The target was a putative nucleotide kinase from Thermotogae, possibly a single domain of it. Its binding site combined a helical surface with neighboring strands, and the binder was a nanobody (VHH).

Target sequence: MKFFITGERNVGKSYLVERIKPVVKYRGFETRFDNDLENLYMNFYEGDSLLIGTRERGRLRIVEEGFLFATKLLGSLDIPNDNLLIMDEIGFLEEDSPEFQQAVVSSLRRAKHCLCVLRKGNFSFIDHLKRSMGIGSIELTEANREDVFGRVVREIEKERANLPSPGGDEGI

Starting nanobody: QLQLVESGGGLVQAGGSMRLSCAASGSITNKIMGWHRQAPGKQRELVAAIQNDVTLYDDSVKGRFTISRDNTKNTVYLQMNSLKVEDTAVYYCARLGIILREALYWGQGTQVTVSS

Predicted complex (target, then binder):
Amino acid sequence: MKFFITGERNVGKSYLVERIKPVVKYRGFETRFDNDLENLYMNFYEGDSLLIGTRERGRLRIVEEGFLFATKLLGSLDIPNDNLLIMDEIGFLEEDSPEFQQAVVSSLRRAKHCLCVLRKGNFSFIDHLKRSMGIGSIELTEANREDVFGRVVREIEKERANLPSPGGDEGI
Amino acid sequence: QLQLVESGGGLVQAGGSMRLSCAASGSITNKIMGWHRQAPGKQRELVAAIQNDVTLYDDSVKGRFTISRDNTKNTVYLQMNSLKVEDTAVYYCARLGIILREALYWGQGTQVTVSS
């Protein structure tokens, strides 16, 4: 099951993701600015963090080697069928990187389950992503965030019931 | 802290091959490891990076150098083929940080000299 989530900055998108993590196995990344909003990092849940952008004269610029390596990591990410692919948040540097765009699409096609947090705004890549995947975004609001949480958990719980548990490898 | 010990450097003729090894004192699983080099009179530069099976190469070495790892031995390798005189440098194994041109920890370095 694939969920695309968008919404206003303070509506609780990060809260939703943080509530889901303890109840699922997951792969993927989060993007975070430093406190000064000068540096952008991509933090892989099963790996290291990488500096992918810096602000020069008020503009966010790609740090080429970090961004290229992050792109390769995403494109090769192992995503087991009982794991949720989390990408939190898309919509910063992707407009100018066809290679990163391809890595996002590739990872979504390989993943059985995903939760993608999409930056709200007018972004051509985000529109392309929705069209190419045939998936609309859910606008998260205070009124619907508990319902959205319940929907995500129910779909993942269906898959856990149909797959061997982590203890299934014990081979008793 | 993670200690890194390089081996395998030396003198080689142009067109030749050489393999560098880097033994780490602890686990390298899910860590970005790599090689930098410093040629005479030049700045230290990234040669290759690896995390698990994902690799990145400087354009000057693509197709000639291969970085690899054995997580069970905590070892990183650099296979260098089709060596050129301009590959002459001190090669440093590194535990790379969030900035790939910088390292959290460096090895002592091993000299590679390519003669014509």

Residues are numbered sequentially along each chain, without an antibody numbering scheme. Every structure and binding outcome here was computed, and none came from a measurement.

In the starting model, the nanobody's CDR2 lay against the helical surface, where its Q51, V54 and L56 gathered around target F69. From CDR1, I32 touched target D48, L50 and F69. CDR3 met the strands through I98 and I99, reached target F69 with L100, and formed salt bridges from R95 to target D48 and from R101 to target E65.

## Variant 1: L56H and R95G

With L56H and R95G made together, predicted binding was far poorer than for the starting design. Binder L56 had rested against target L68 and F69, while R95 had paired with target D48. The variant could not be placed reliably, so its contacts were unknown. Histidine is more polar than leucine, and glycine cannot form a salt bridge, so either swap or both could have been responsible. Neither was kept.

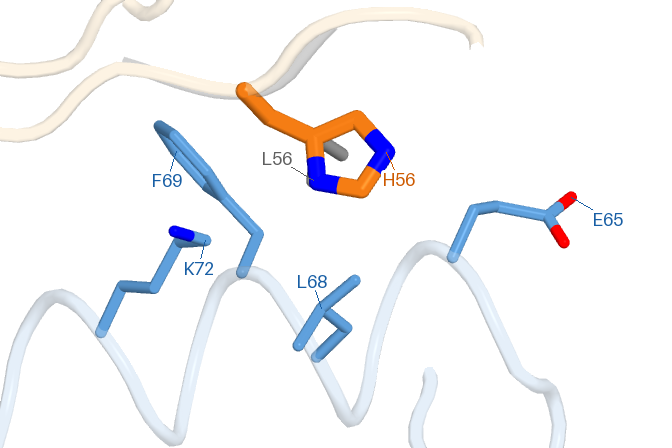
L56H near target E65, L68, F69 and K72, with the variant laid onto the earlier design's pose, the old side chain in gray, the new one in orange and target residues in blue. Dashes in these pictures mark polar contacts in a single prediction; the description keeps to bonds found in a majority of the models.

## Variant 2: L56M

The L56M swap seemed to do little to predicted binding. Methionine at this CDR2 position still touched target F69 but exchanged L68 for E65, and binder N30 gained a contact with target E46. A flexible hydrophobic side chain of similar size could apparently stand in for leucine. The starting sequence remained the best design so far.

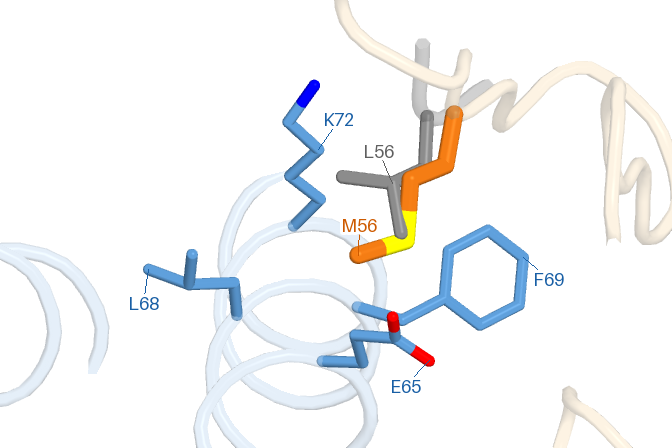
L56M beside target E65, L68, F69 and K72.

## Variant 3: Q51A and I98F

Carrying Q51A and I98F, the nanobody was predicted to bind more strongly than the starting design. In CDR2, alanine kept glutamine's contact with target F69 but no longer reached L73. In CDR3, phenylalanine retained the packing against target Y41 and S49, added L50, and preserved the main-chain hydrogen bond to L51. Because the swaps came together, neither could be credited alone. Both were carried forward.

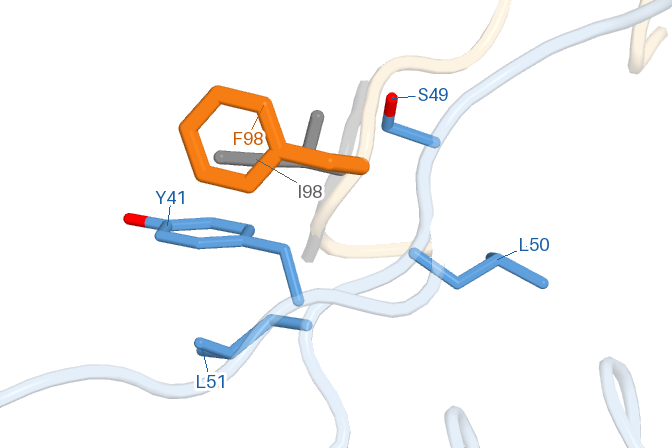
I98F beside target Y41, S49, L50 and L51.

## Variant 4: F98G

The binder was next changed by F98G, and predicted binding improved over variant 3. Removing the ring gave up its packing against target Y41, S49 and L50, leaving only the main-chain hydrogen bond to L51.

Lost contacts did not explain the gain. One possibility was that the backbone pairing mattered most here, and that a bulky side chain made it harder for the loop to settle against the strand. This variant, with A51 and G98, became the best design so far.

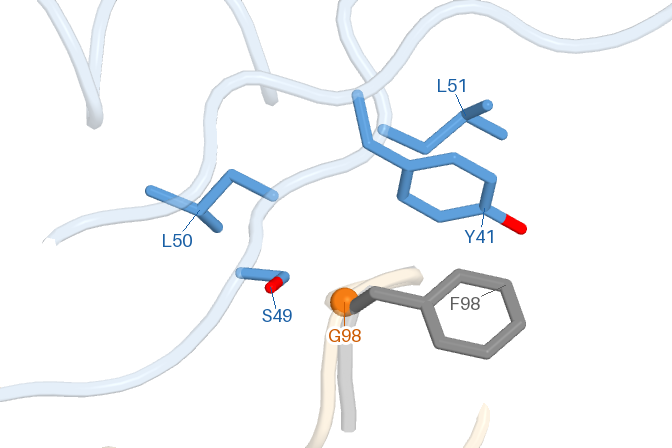
F98G beside target Y41, S49, L50 and L51.

## Variant 5: L56G

In terms of predicted binding, the L56G variant was severely impaired. In the best design so far, binder L56 lay against target E65 and F69, whereas glycine only grazed F69. A new contact between binder L100 and target E65 did not compensate. Together with the tolerance for methionine, this suggested that position 56 needed enough hydrophobic bulk to cover the target's aromatic ring. Leucine stayed.

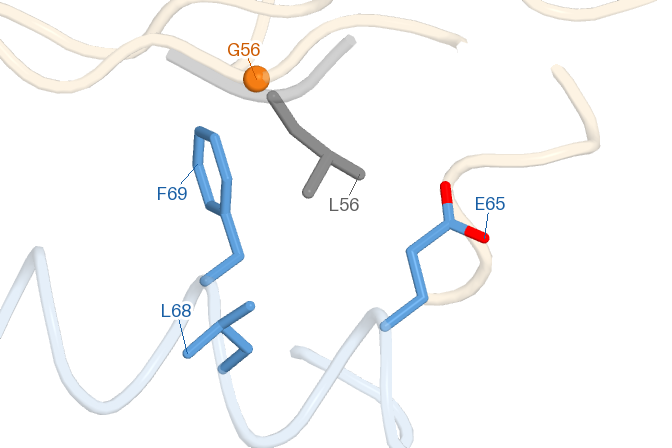
L56G beside target E65, L68 and F69.

## Variant 6: L100V

When L100V was made, binding was expected to be much poorer. Leucine in CDR3 had spanned target L50 on the strand and F69 on the helix, but valine reached only F69. Valine is also hydrophobic, so the likely problem was its shorter reach or its branching close to the backbone. Although the backbone of binder T55 gained a hydrogen bond to target K72, the swap was dropped.

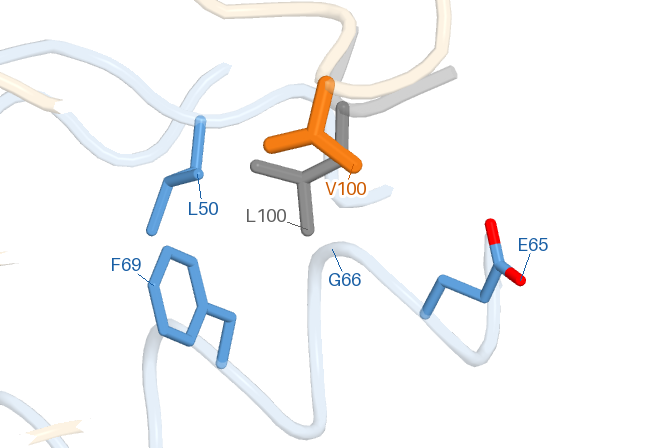
L100V beside target L50, E65, G66 and F69.

## Variant 7: R101S

The R101S swap appeared to hurt modelled binding. This CDR3 arginine had both leaned against target E65 and formed a salt bridge with it. Serine, short and uncharged, made no lasting contact with the target. Binder L56 picked up target L68, and binder L100 picked up target E65, but this packing apparently could not replace the charge pair. Arginine was retained.

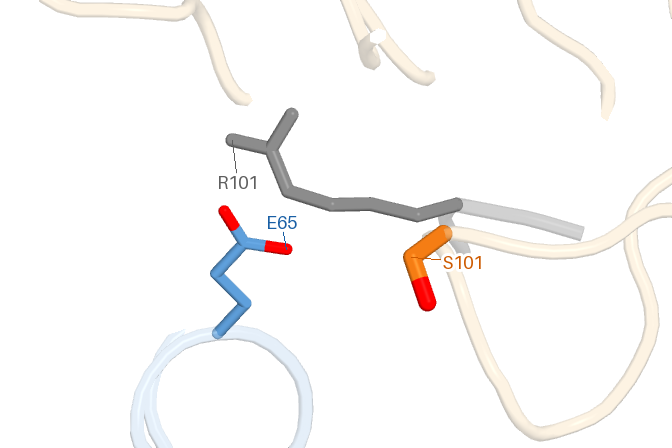
R101S beside target E65.

## Variant 8: G98I

Carrying G98I, the nanobody was predicted to be a far weaker binder than the best design so far. Isoleucine kept glycine's main-chain hydrogen bond to target L51 and added packing against Y41, S49 and L51. The backbone of binder T55 also gained a hydrogen bond to target K72.

As with phenylalanine, more contact at position 98 went with a poorer outcome than glycine gave. A large side chain may have carried a cost in fit that the contacts did not reveal. Glycine stayed.

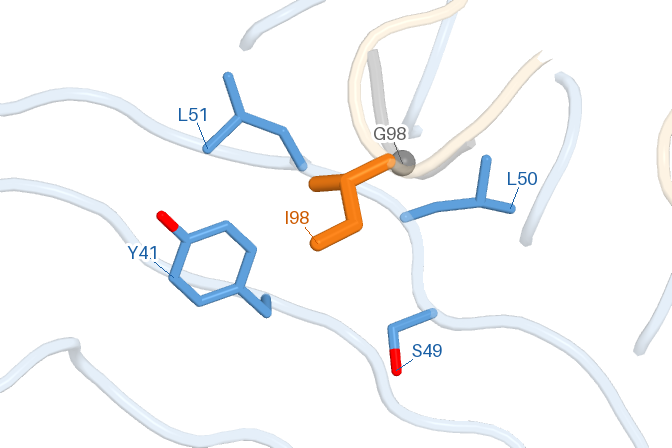
G98I beside target Y41, S49, L50 and L51.

## Variant 9: V54Y

The binder was changed by V54Y, and a large loss of predicted binding followed. Valine in CDR2 had nestled against target F69, K72 and L73. With tyrosine, the model gave no dependable arrangement of the complex. The much larger ring plausibly could not fit where valine met the helix, although there were no new contacts to confirm this. The swap was discarded.

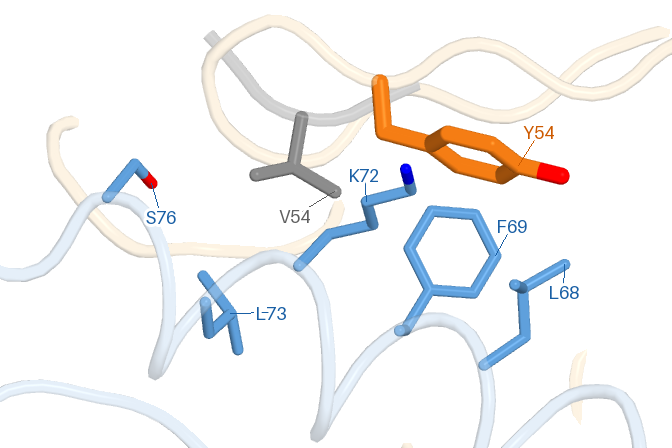
V54Y with target L68, F69, K72, L73 and S76.

## Variant 10: R101T

As for computed binding, the R101T variant was greatly impaired. Threonine merely brushed target E65, where arginine had supplied packing and a salt bridge. As in variant 7, binder L56 gained target L68 and binder L100 gained target E65.

Both small hydroxyl residues had now fared worse, which pointed to a need for arginine's length, its charge or both. The contacts did not explain why threonine cost more than serine. R101 was kept.

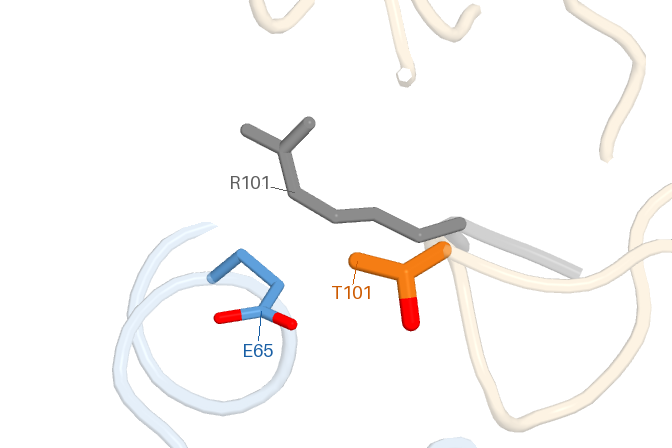
R101T beside target E65.

## Variant 11: G98V

With G98V made, predicted binding was comparable to that of the best design so far. Valine preserved the main-chain hydrogen bond to target L51 and added contacts with Y41, S49 and L50.

Position 98 therefore did not seem to require glycine's unusual flexibility. Nor could branching alone explain the isoleucine result, since valine branches at the same carbon. A limit on size fitted the comparisons better. With no gain from valine, G98 remained.

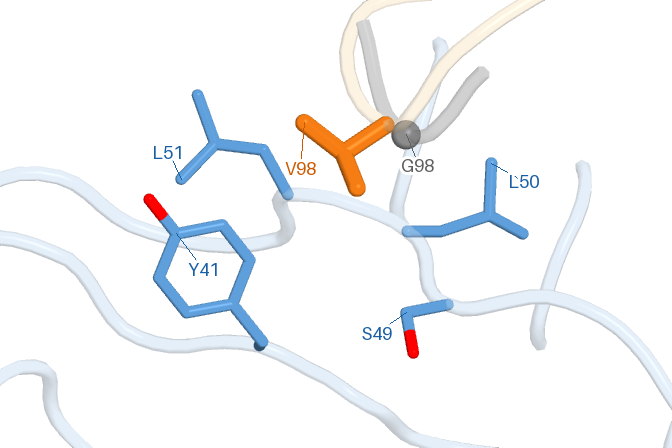
G98V beside target Y41, S49, L50 and L51.

## Variant 12: L56F and R101N

Together, L56F and R101N seemed to hurt predicted binding badly. Binder L56 had touched target E65 and F69, and binder R101 had paired with E65, but the variant had no trustworthy placement on the target. Losing arginine had already proved costly, so asparagine might have accounted for the drop. The effect of phenylalanine could not be separated from it, and neither swap was kept.

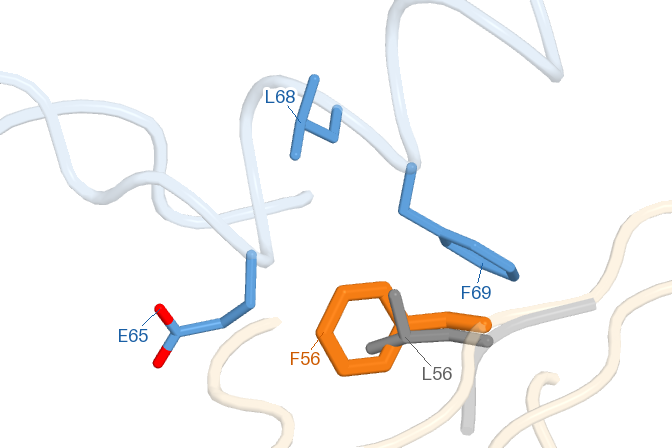
L56F with target E65, L68 and F69.

## Variant 13: A51K

Carrying A51K, the nanobody was expected to bind more strongly than the best design so far. Alanine had touched only target F69. Lysine kept that contact and extended to target D48, forming a salt bridge. Its chemistry appeared to suit this boundary, with a hydrocarbon stem for the aromatic ring and a positive tip for the carboxylate.

The surrounding interface also shifted. Binder L100 and framework residue L46 gained contacts with target E65, and binder L56 gained target L68. Binder I32 lost its packing and backbone hydrogen bond to target D48, while binder N30 lost a hydrogen bond to the backbone of target E46. K51 was carried forward alongside G98.

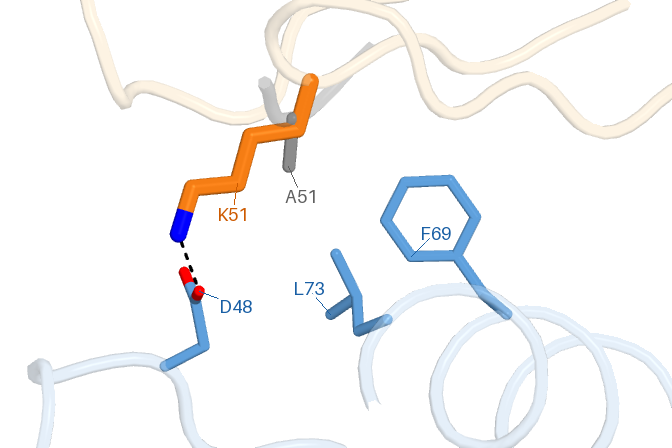
A51K beside target D48, F69 and L73.

## Variant 14: G97M

The binder was changed by G97M, and modelled binding fell far below that of variant 13. This CDR3 glycine had made no consistent contact with the target, and methionine only skimmed target S49. Binder G98 even gained a main-chain hydrogen bond to S49, so the contacts did not account for the loss. Glycine may have allowed a loop shape that methionine disfavored, and it was retained.

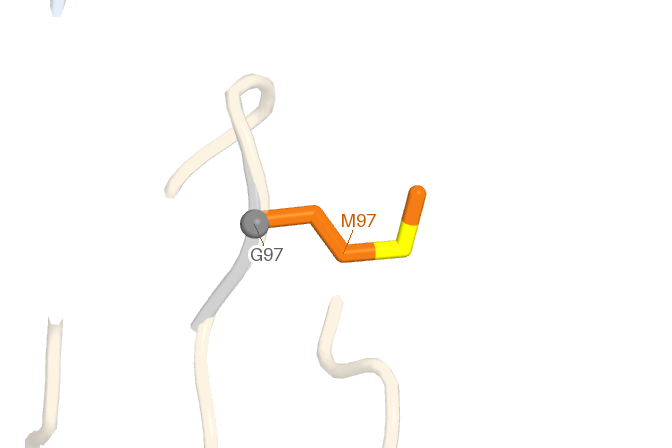
G97M, with no target residue close enough to be drawn.

## Variant 15: L56E and G98F

In predicted binding, the variant with L56E and G98F was heavily impaired. Binder L56 had covered target E65, L68 and F69, and binder G98 had paired with the backbone of target L51. No reliable complex emerged after the swaps. Glutamate would have brought negative charge to a hydrophobic patch beside target E65, and phenylalanine had already fared worse than glycine at position 98. Either could have contributed, and both were dropped.

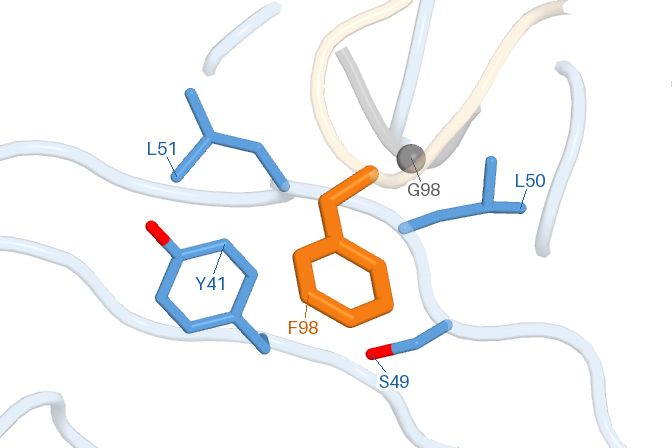
G98F with target Y41, S49, L50 and L51.

## The final design and what the target favored

The best design overall was variant 13. It differed from the start by Q51K and I98G, had a confidently modelled interface, and was predicted to bind far better.

Final nanobody: QLQLVESGGGLVQAGGSMRLSCAASGSITNKIMGWHRQAPGKQRELVAAIKNDVTLYDDSVKGRFTISRDNTKNTVYLQMNSLKVEDTAVYYCARLGGILREALYWGQGTQVTVSS

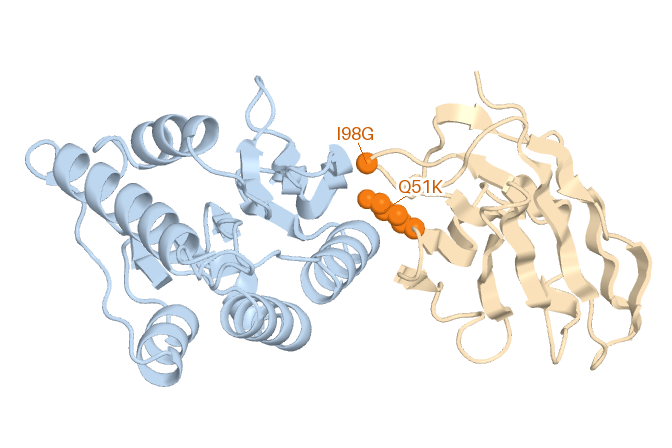
The whole final complex, with the target in pale blue, the binder in pale orange and the side chains that differ from the start as orange spheres.

The predictions favored a hydrophobic cluster around target F69, supplied by binder I32, V54, L56, L100 and the stem of K51. Size appeared to matter: compact valine suited position 54, leucine or methionine suited 56, and leucine suited 100. Beside this cluster, they favored long, positive side chains, with binder K51 meeting target D48 and binder R101 meeting target E65. Along the strand, binder I99 rested against target L51, while position 98 paired with its backbone and did best as glycine or valine.

By the same predictions, the binder swaps to avoid were tyrosine at 54, glycine at 56, methionine in place of G97, isoleucine or phenylalanine at 98, valine at 100, and short neutral residues at 101.